# A nanobody against 7,8-dihydroneopterin aldolase

Target, 7,8-dihydroneopterin aldolase from Hyphomicrobiales: MSGRYTITMKNCAFYAYHGVLPEEERMGQRFFVDVTVDVDDAAALADDFTNAVDYGGLYPVVGAVVTERRFQLIEALAAAIAEAVAAYHQAITRVEVAVRKPSVPIPGILDHVEARLVRDVR

Starting nanobody, numbered sequentially along the chain: QWQLVESGGGLVQAGGSLRLSCTASGFTISNYVMGWYRQTAGNEREWVAFIFPNGVTVYADSVKGRFTISRDNAKNTVYLQMNSLKPEDTAVYYCAAIRPWKMRSSWGQGTPVTVSS

Predicted structure:
Amino acid sequence: MSGRYTITMKNCAFYAYHGVLPEEERMGQRFFVDVTVDVDDAAALADDFTNAVDYGGLYPVVGAVVTERRFQLIEALAAAIAEAVAAYHQAITRVEVAVRKPSVPIPGILDHVEARLVRDVR
Amino acid sequence: QWQLVESGGGLVQAGGSLRLSCTASGFTISNYVMGWYRQTAGNEREWVAFIFPNGVTVYADSVKGRFTISRDNAKNTVYLQMNSLKPEDTAVYYCAAIRPWKMRSSWGQGTPVTVSS
């Protein structure tokens, strides 16, 4: 039996050094990440934890990319996260990543800027 | 039950190469994200590279183009080929597996690498 469902890790917080400005690279800031994966398999629906997509394992994969790679653009960071997430498990068919940057270096008042990316895996 | 044993570390001059090995027992490495981390004294472990079940590899910026992660599924072994080594690569290198439904990775004992100038 196959089934389709979605898993979301919402508002994952990391301290990292992305950005175009030298001050951003030196000082760092918080980034917030949402990851949504579409899954097409029966494992989780059959309560088969051994073969199901494990979001406990997906989180450290996302963290490694965010903290140990550096990008000037949050769009590029989102793409790198999506690449790693897409490779995580064979049952993942679609990945959506949002990266939020609350300390935007623009003269304005806003909560954050968000880059959102969707990657079809197959 | 899950065990990871790293080997291949040692002393090497800058510009040199080393190949690390990580042999796994208790599980099949091709079913999991396998990786290498490293740790210098007084610092937290730093991610180096992953190899995913489908064979995709990703690297930290500090090692991209110099290090290559690979695996031999028949020997249940993961490798890290380290080329163009720099003194800042000096660390204890750990093999890791991302375990299903665990909040943490499984680790080996580590293999020290020293890169002299």

Every structure and effect described here is computed rather than measured.

## CDR2 and the neighbouring loops

The first candidate combines V58I in CDR2 with M103G in CDR3, where neither original residue has a steady target contact. Predicted binding after these mutations is much stronger, and this candidate becomes the reference, the design that subsequent candidates are built on and compared with. I58 grazes target V65 and A84, while G103 has no regular partner. The extra carbon at 58 may improve the fit against the helices, but the pairing leaves the credit undecided.

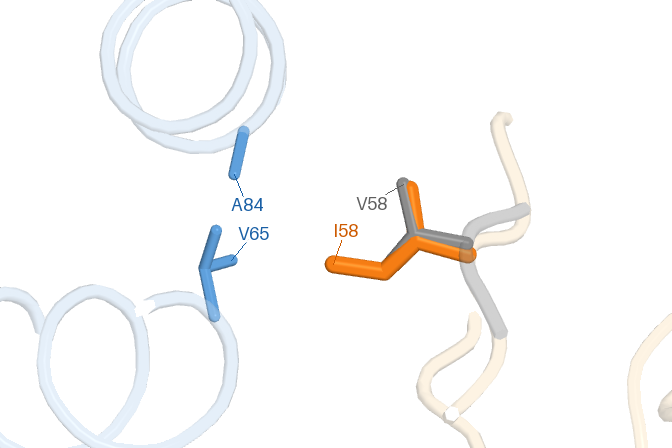
V58I beside target V65 and A84, with the old side chain gray, the new one orange and target residues blue. Only one of the repeated predictions is pictured each time, with dashes for its possible hydrogen bonds; the discussion ignores those that don't recur across predictions.

Consider Y32R with F52Y. Y32 in CDR1 has no steady contact, whereas F52 in CDR2 nestles among target V61, A84, A87 and Y88. Relative to the reference, predicted affinity is sharply lowered, and the binder cannot be placed reliably. Burying a hydroxyl in this nonpolar patch may be costly, though the arginine could also contribute.

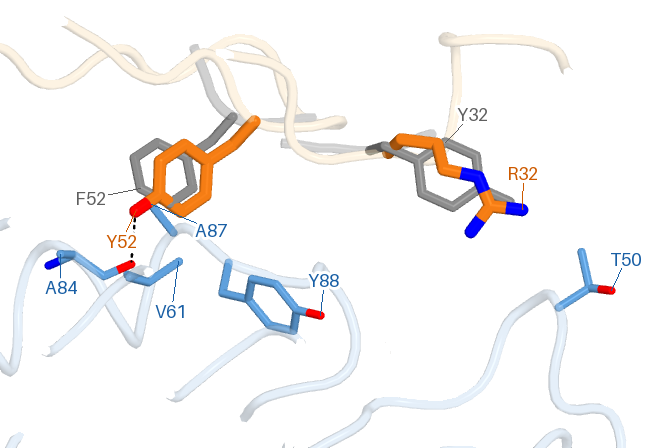
F52Y and Y32R with target T50, V61, A84, A87 and Y88.

R99K replaces a CDR3 arginine that brushes target D54. The predicted change in binding is negligible, so the reference keeps R99. Lysine makes no lasting contact, while binder I98 gains packing against target P60. The arginine's light touch probably contributes little.

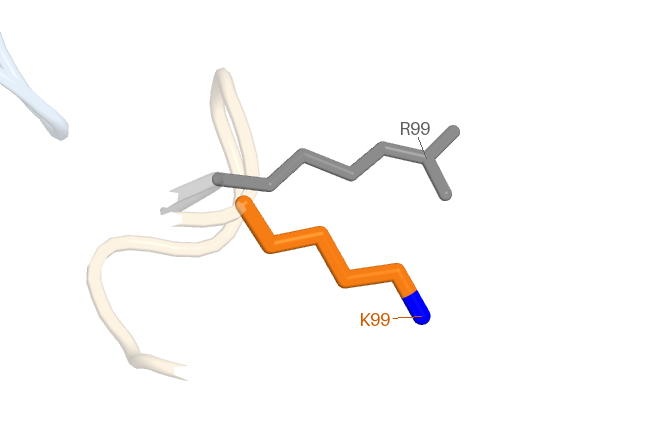
R99K, with no target residue near enough to draw.

## CDR2 at the target helices

F52L exchanges the ring lying against target V61, A84, A87 and Y88 for a smaller aliphatic chain. Binding after F52L is predicted to be much weaker. No dependable binding geometry emerges, suggesting that hydrophobicity alone is insufficient here.

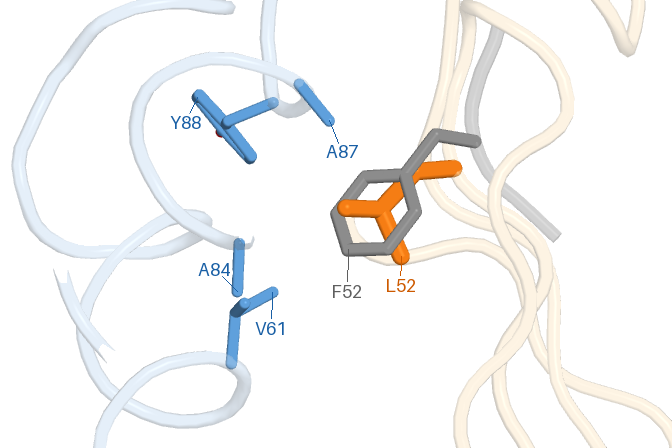
F52L with target V61, A84, A87 and Y88.

Consider F52I, which puts a chain branched near the backbone into the same patch. Modelled affinity falls far below that of the reference. The binder's placement is again uncertain. Like leucine, isoleucine probably cannot reproduce the reach and flat face of phenylalanine.

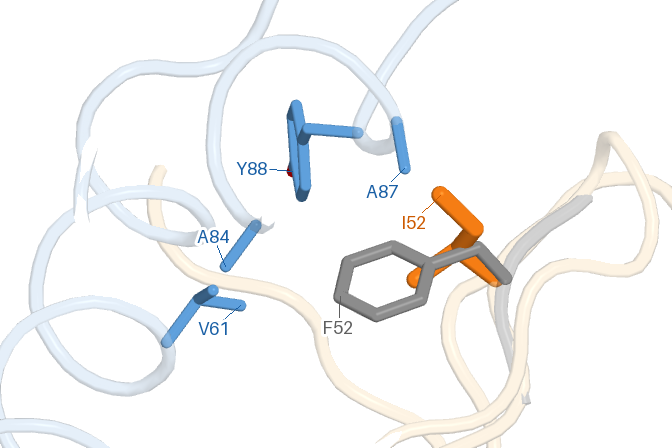
F52I laid onto the earlier design's pose, with target V61, A84, A87 and Y88.

I58V and Y59T shrink two light contacts: I58 grazes target V65 and A84, and Y59 grazes target R69. The computed change in binding is a large decrease, with no well-defined complex. This fits a benefit from isoleucine at 58, but losing the tyrosine could equally be responsible.

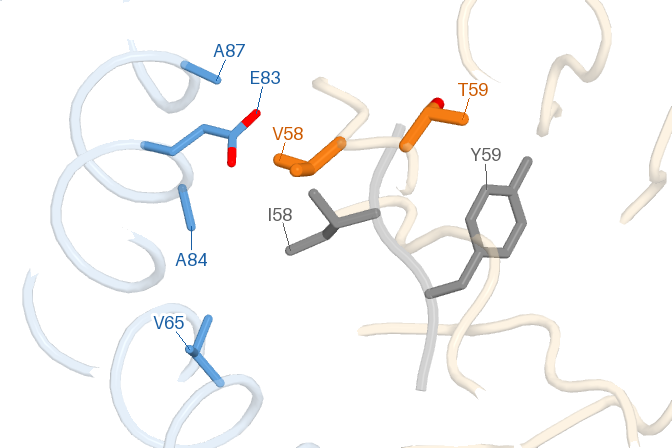
I58V and Y59T with target V65, E83, A84 and A87.

## The CDR3 and CDR2 contact surfaces

I98R and W101I both alter CDR3. I98 rests on target G57, while W101 lies against target F49 and hydrogen bonds to its backbone. Predicted binding after the pair is much weaker, and the binder has no reliable orientation. Isoleucine cannot donate the indole's hydrogen bond, and arginine brings charge to a close nonpolar contact, so either could be at fault.

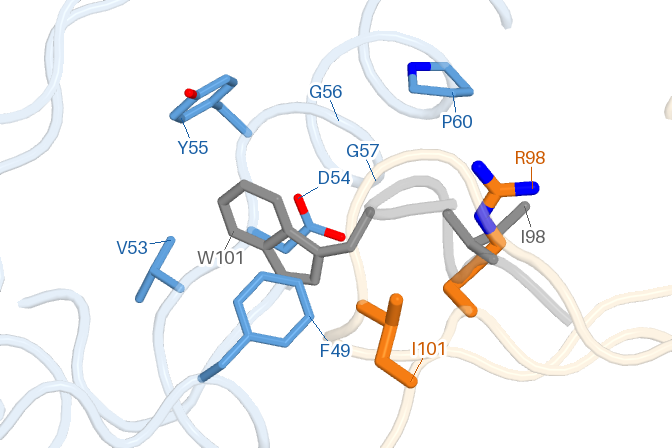
W101I and I98R with target F49, V53, D54, Y55, G56, G57 and P60.

Consider R104A, which trims a CDR3 arginine with no steady target partner. Relative to the reference, predicted affinity is raised, and A104 is carried forward. The alanine lightly touches target P60, and binder I98 now packs against that proline too. Removing a long, charged chain may let the loop settle closer to the helix.

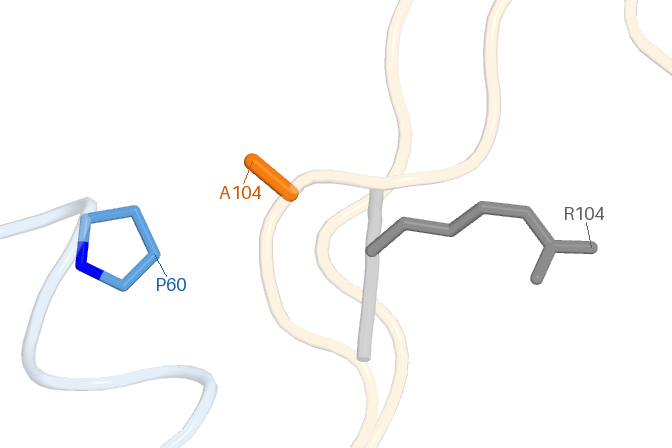
R104A near target P60, with the old binder laid onto the new pose.

S105I changes the adjacent serine, also without a regular contact. The expected change in binding is essentially none, and the reference retains serine. I105 packs against target P60, binder A60 against target E68, and binder P100 against target D54. However, binder W101 loses its backbone hydrogen bond to D54, which may offset the added packing.

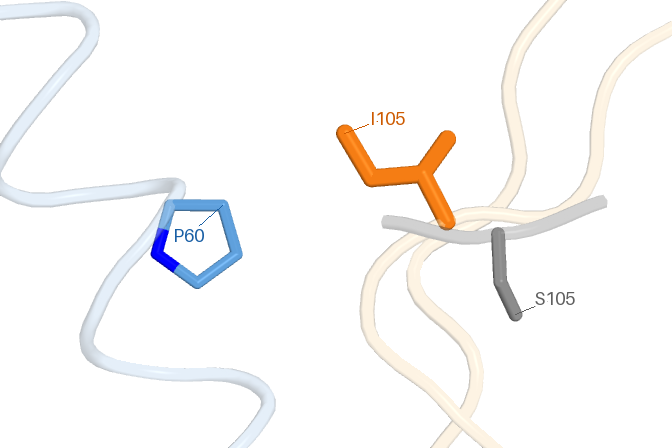
S105I beside target P60.

F52V and W101V replace two aromatics. F52 occupies the helical patch, and W101 now lies against target F49, D54 and Y55, with hydrogen bonds to F49 and D54. Modelled binding after these mutations is far weaker, and no trustworthy arrangement is found. Valine probably leaves space unfilled at both sites, though their shares cannot be separated.

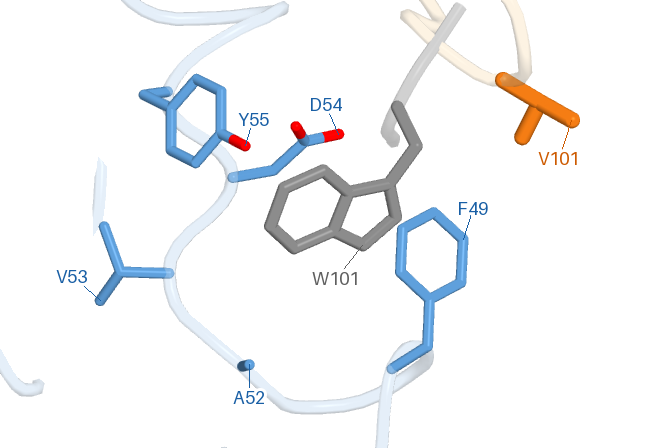
W101V with target F49, A52, V53, D54 and Y55.

Consider F52R with P100A. F52 contacts target V61, A84, A87 and Y88, while P100 in CDR3 only skims target D54. Predicted affinity is greatly lowered against the reference, and the docking becomes uncertain. A charge likely suits the nonpolar patch poorly, and removing proline may also loosen CDR3.

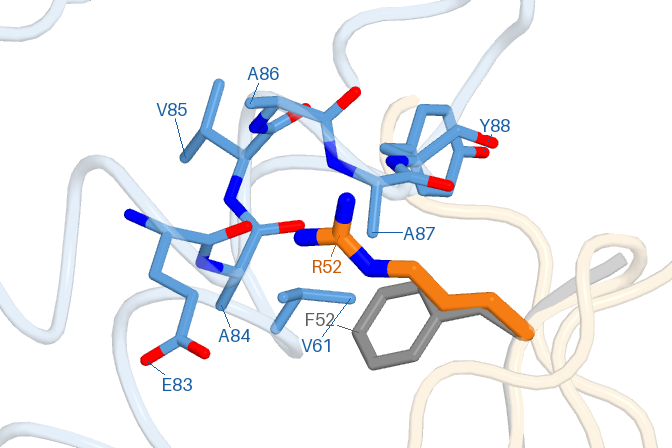
F52R laid onto the earlier design's pose, with target V61 and E83 through Y88.

## The CDR2 tip and the helix end

N54W enlarges a CDR2 residue that just reaches target A87. The predicted change in binding is a decrease. W54 lies against target H89 and Q90, while binder F52 loses its packing on target A84. The bulky ring may shift CDR2 out of its seat.

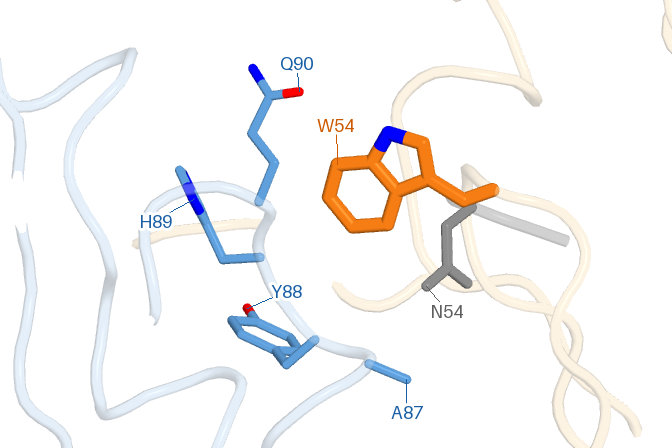
N54W with target A87, Y88, H89 and Q90.

N54L replaces the same asparagine beside target A87 with a nonpolar chain of similar size. Binding after N54L is computed to be weaker. L54 meets target Q90, and binder W101 gains contact with target A52, neither of which explains the decline. Since both replacements fare worse, asparagine's polarity or backbone preferences may suit this turn.

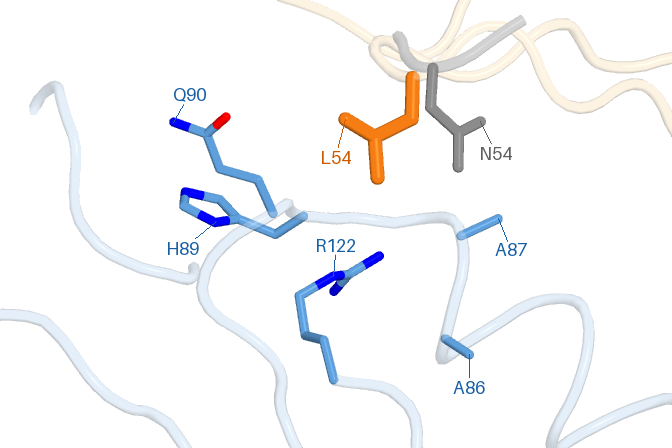
N54L with target A86, A87, H89, Q90 and R122.

Consider P53R, at a CDR2 proline that grazes target A87 and Y88. Predicted affinity is raised, and this candidate becomes the reference. R53 both packs against and hydrogen bonds to target H89. Its length and polar tip probably let it reach the loop beyond the helix.

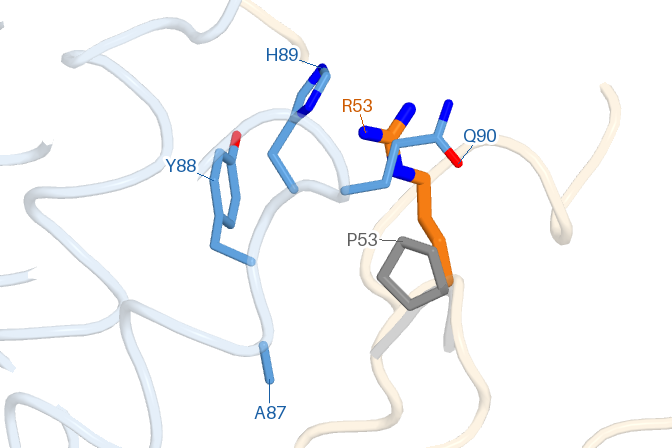
P53R with target A87, Y88, H89 and Q90.

## Across the three CDRs

V33I and P100A alter a CDR1 valine resting on target Y88 and the proline that skims target D54. The modelled change in binding is a large decrease, leaving the binder's position unresolved. Isoleucine may crowd Y88, or alanine may relax CDR3. P100A also accompanies F52R, but neither pairing isolates it.

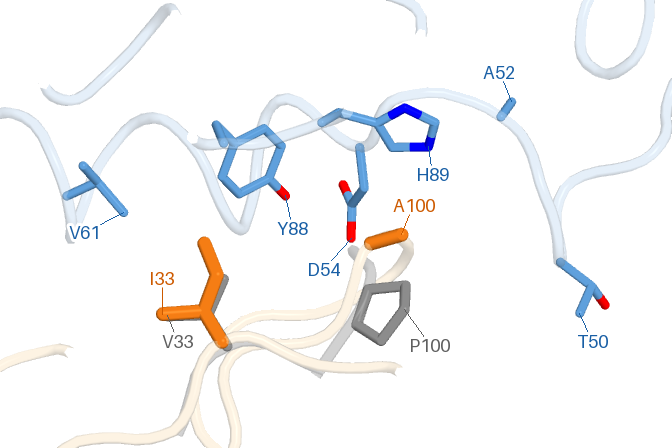
P100A and V33I with target T50, A52, D54, V61, Y88 and H89.

K102S and S105I change CDR3 residues that lack steady target contacts. Predicted binding after the pair is stronger, and both enter the reference. S102 brushes target G56, while I105 has no consistent partner. Binder P100 gains packing on target D54, and W101 on target A52. Because S105I alone is neutral in an earlier reference, K102S plausibly helps seat the loop, although the two may act together.

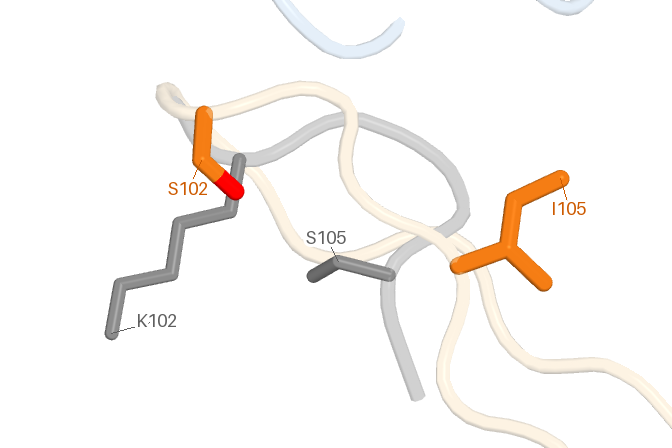
K102S and S105I, with no target residue near enough to draw.

Consider F52W with N54V, altering the ring in the helical patch and the asparagine beside target A87. Relative to the reference, expected affinity is sharply lowered, and no convincing complex is obtained. Tryptophan may be too large for the patch, but replacing N54 could carry its own cost.

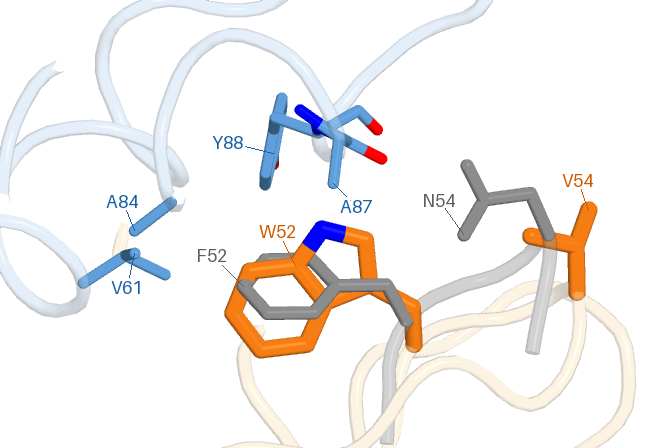
F52W and N54V with target V61, A84, A87 and Y88.

## The whole interface

The best design carries P53R, V58I, K102S, M103G, R104A and S105I, and is predicted to bind far more strongly than the start.

Its sequence: QWQLVESGGGLVQAGGSLRLSCTASGFTISNYVMGWYRQTAGNEREWVAFIFRNGVTIYADSVKGRFTISRDNAKNTVYLQMNSLKPEDTAVYYCAAIRPWSGAISWGQGTPVTVSS

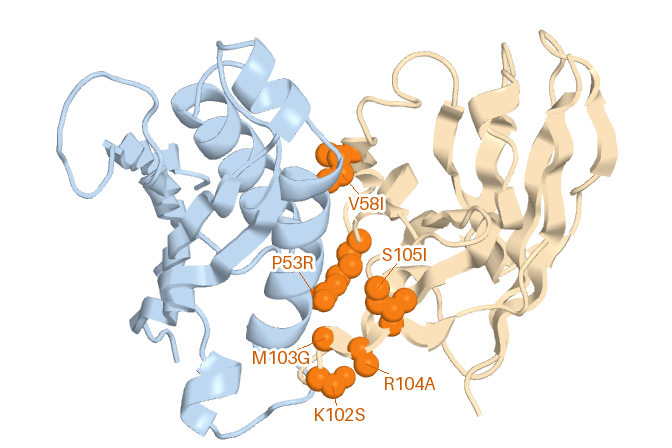
The final complex, with the target pale blue, the binder pale orange and side chains that differ from the start as orange spheres.

The predictions favor two aromatic anchors on the binder. F52 fits against target V61, A84, A87 and Y88, and every candidate replacing it fares much worse. W101 spans target F49 and A52 through Y55, combining packing with hydrogen bonds, although it is only ever mutated in pairs.

Nonpolar binder residues surround these anchors: V33 on target Y88, W47 on A64 and E68, F50 on V61 and A64, V56 on A87, I98 on G57 and P60, and P100 on D54. Binder D61, which is never varied, adds a salt bridge to target R69 and hydrogen bonds to the backbone of E68 and R70.

At the binder's edges, the predictions favor asparagine at 54 and arginine at 53, though the latter's contact with target H89 is not among the final model's firm ones. They also favor designs with isoleucine at 58 and small residues at 102 to 104. They argue against replacing either anchor, putting large hydrophobic side chains at 54, or adding peripheral contacts at the expense of those the anchors already make.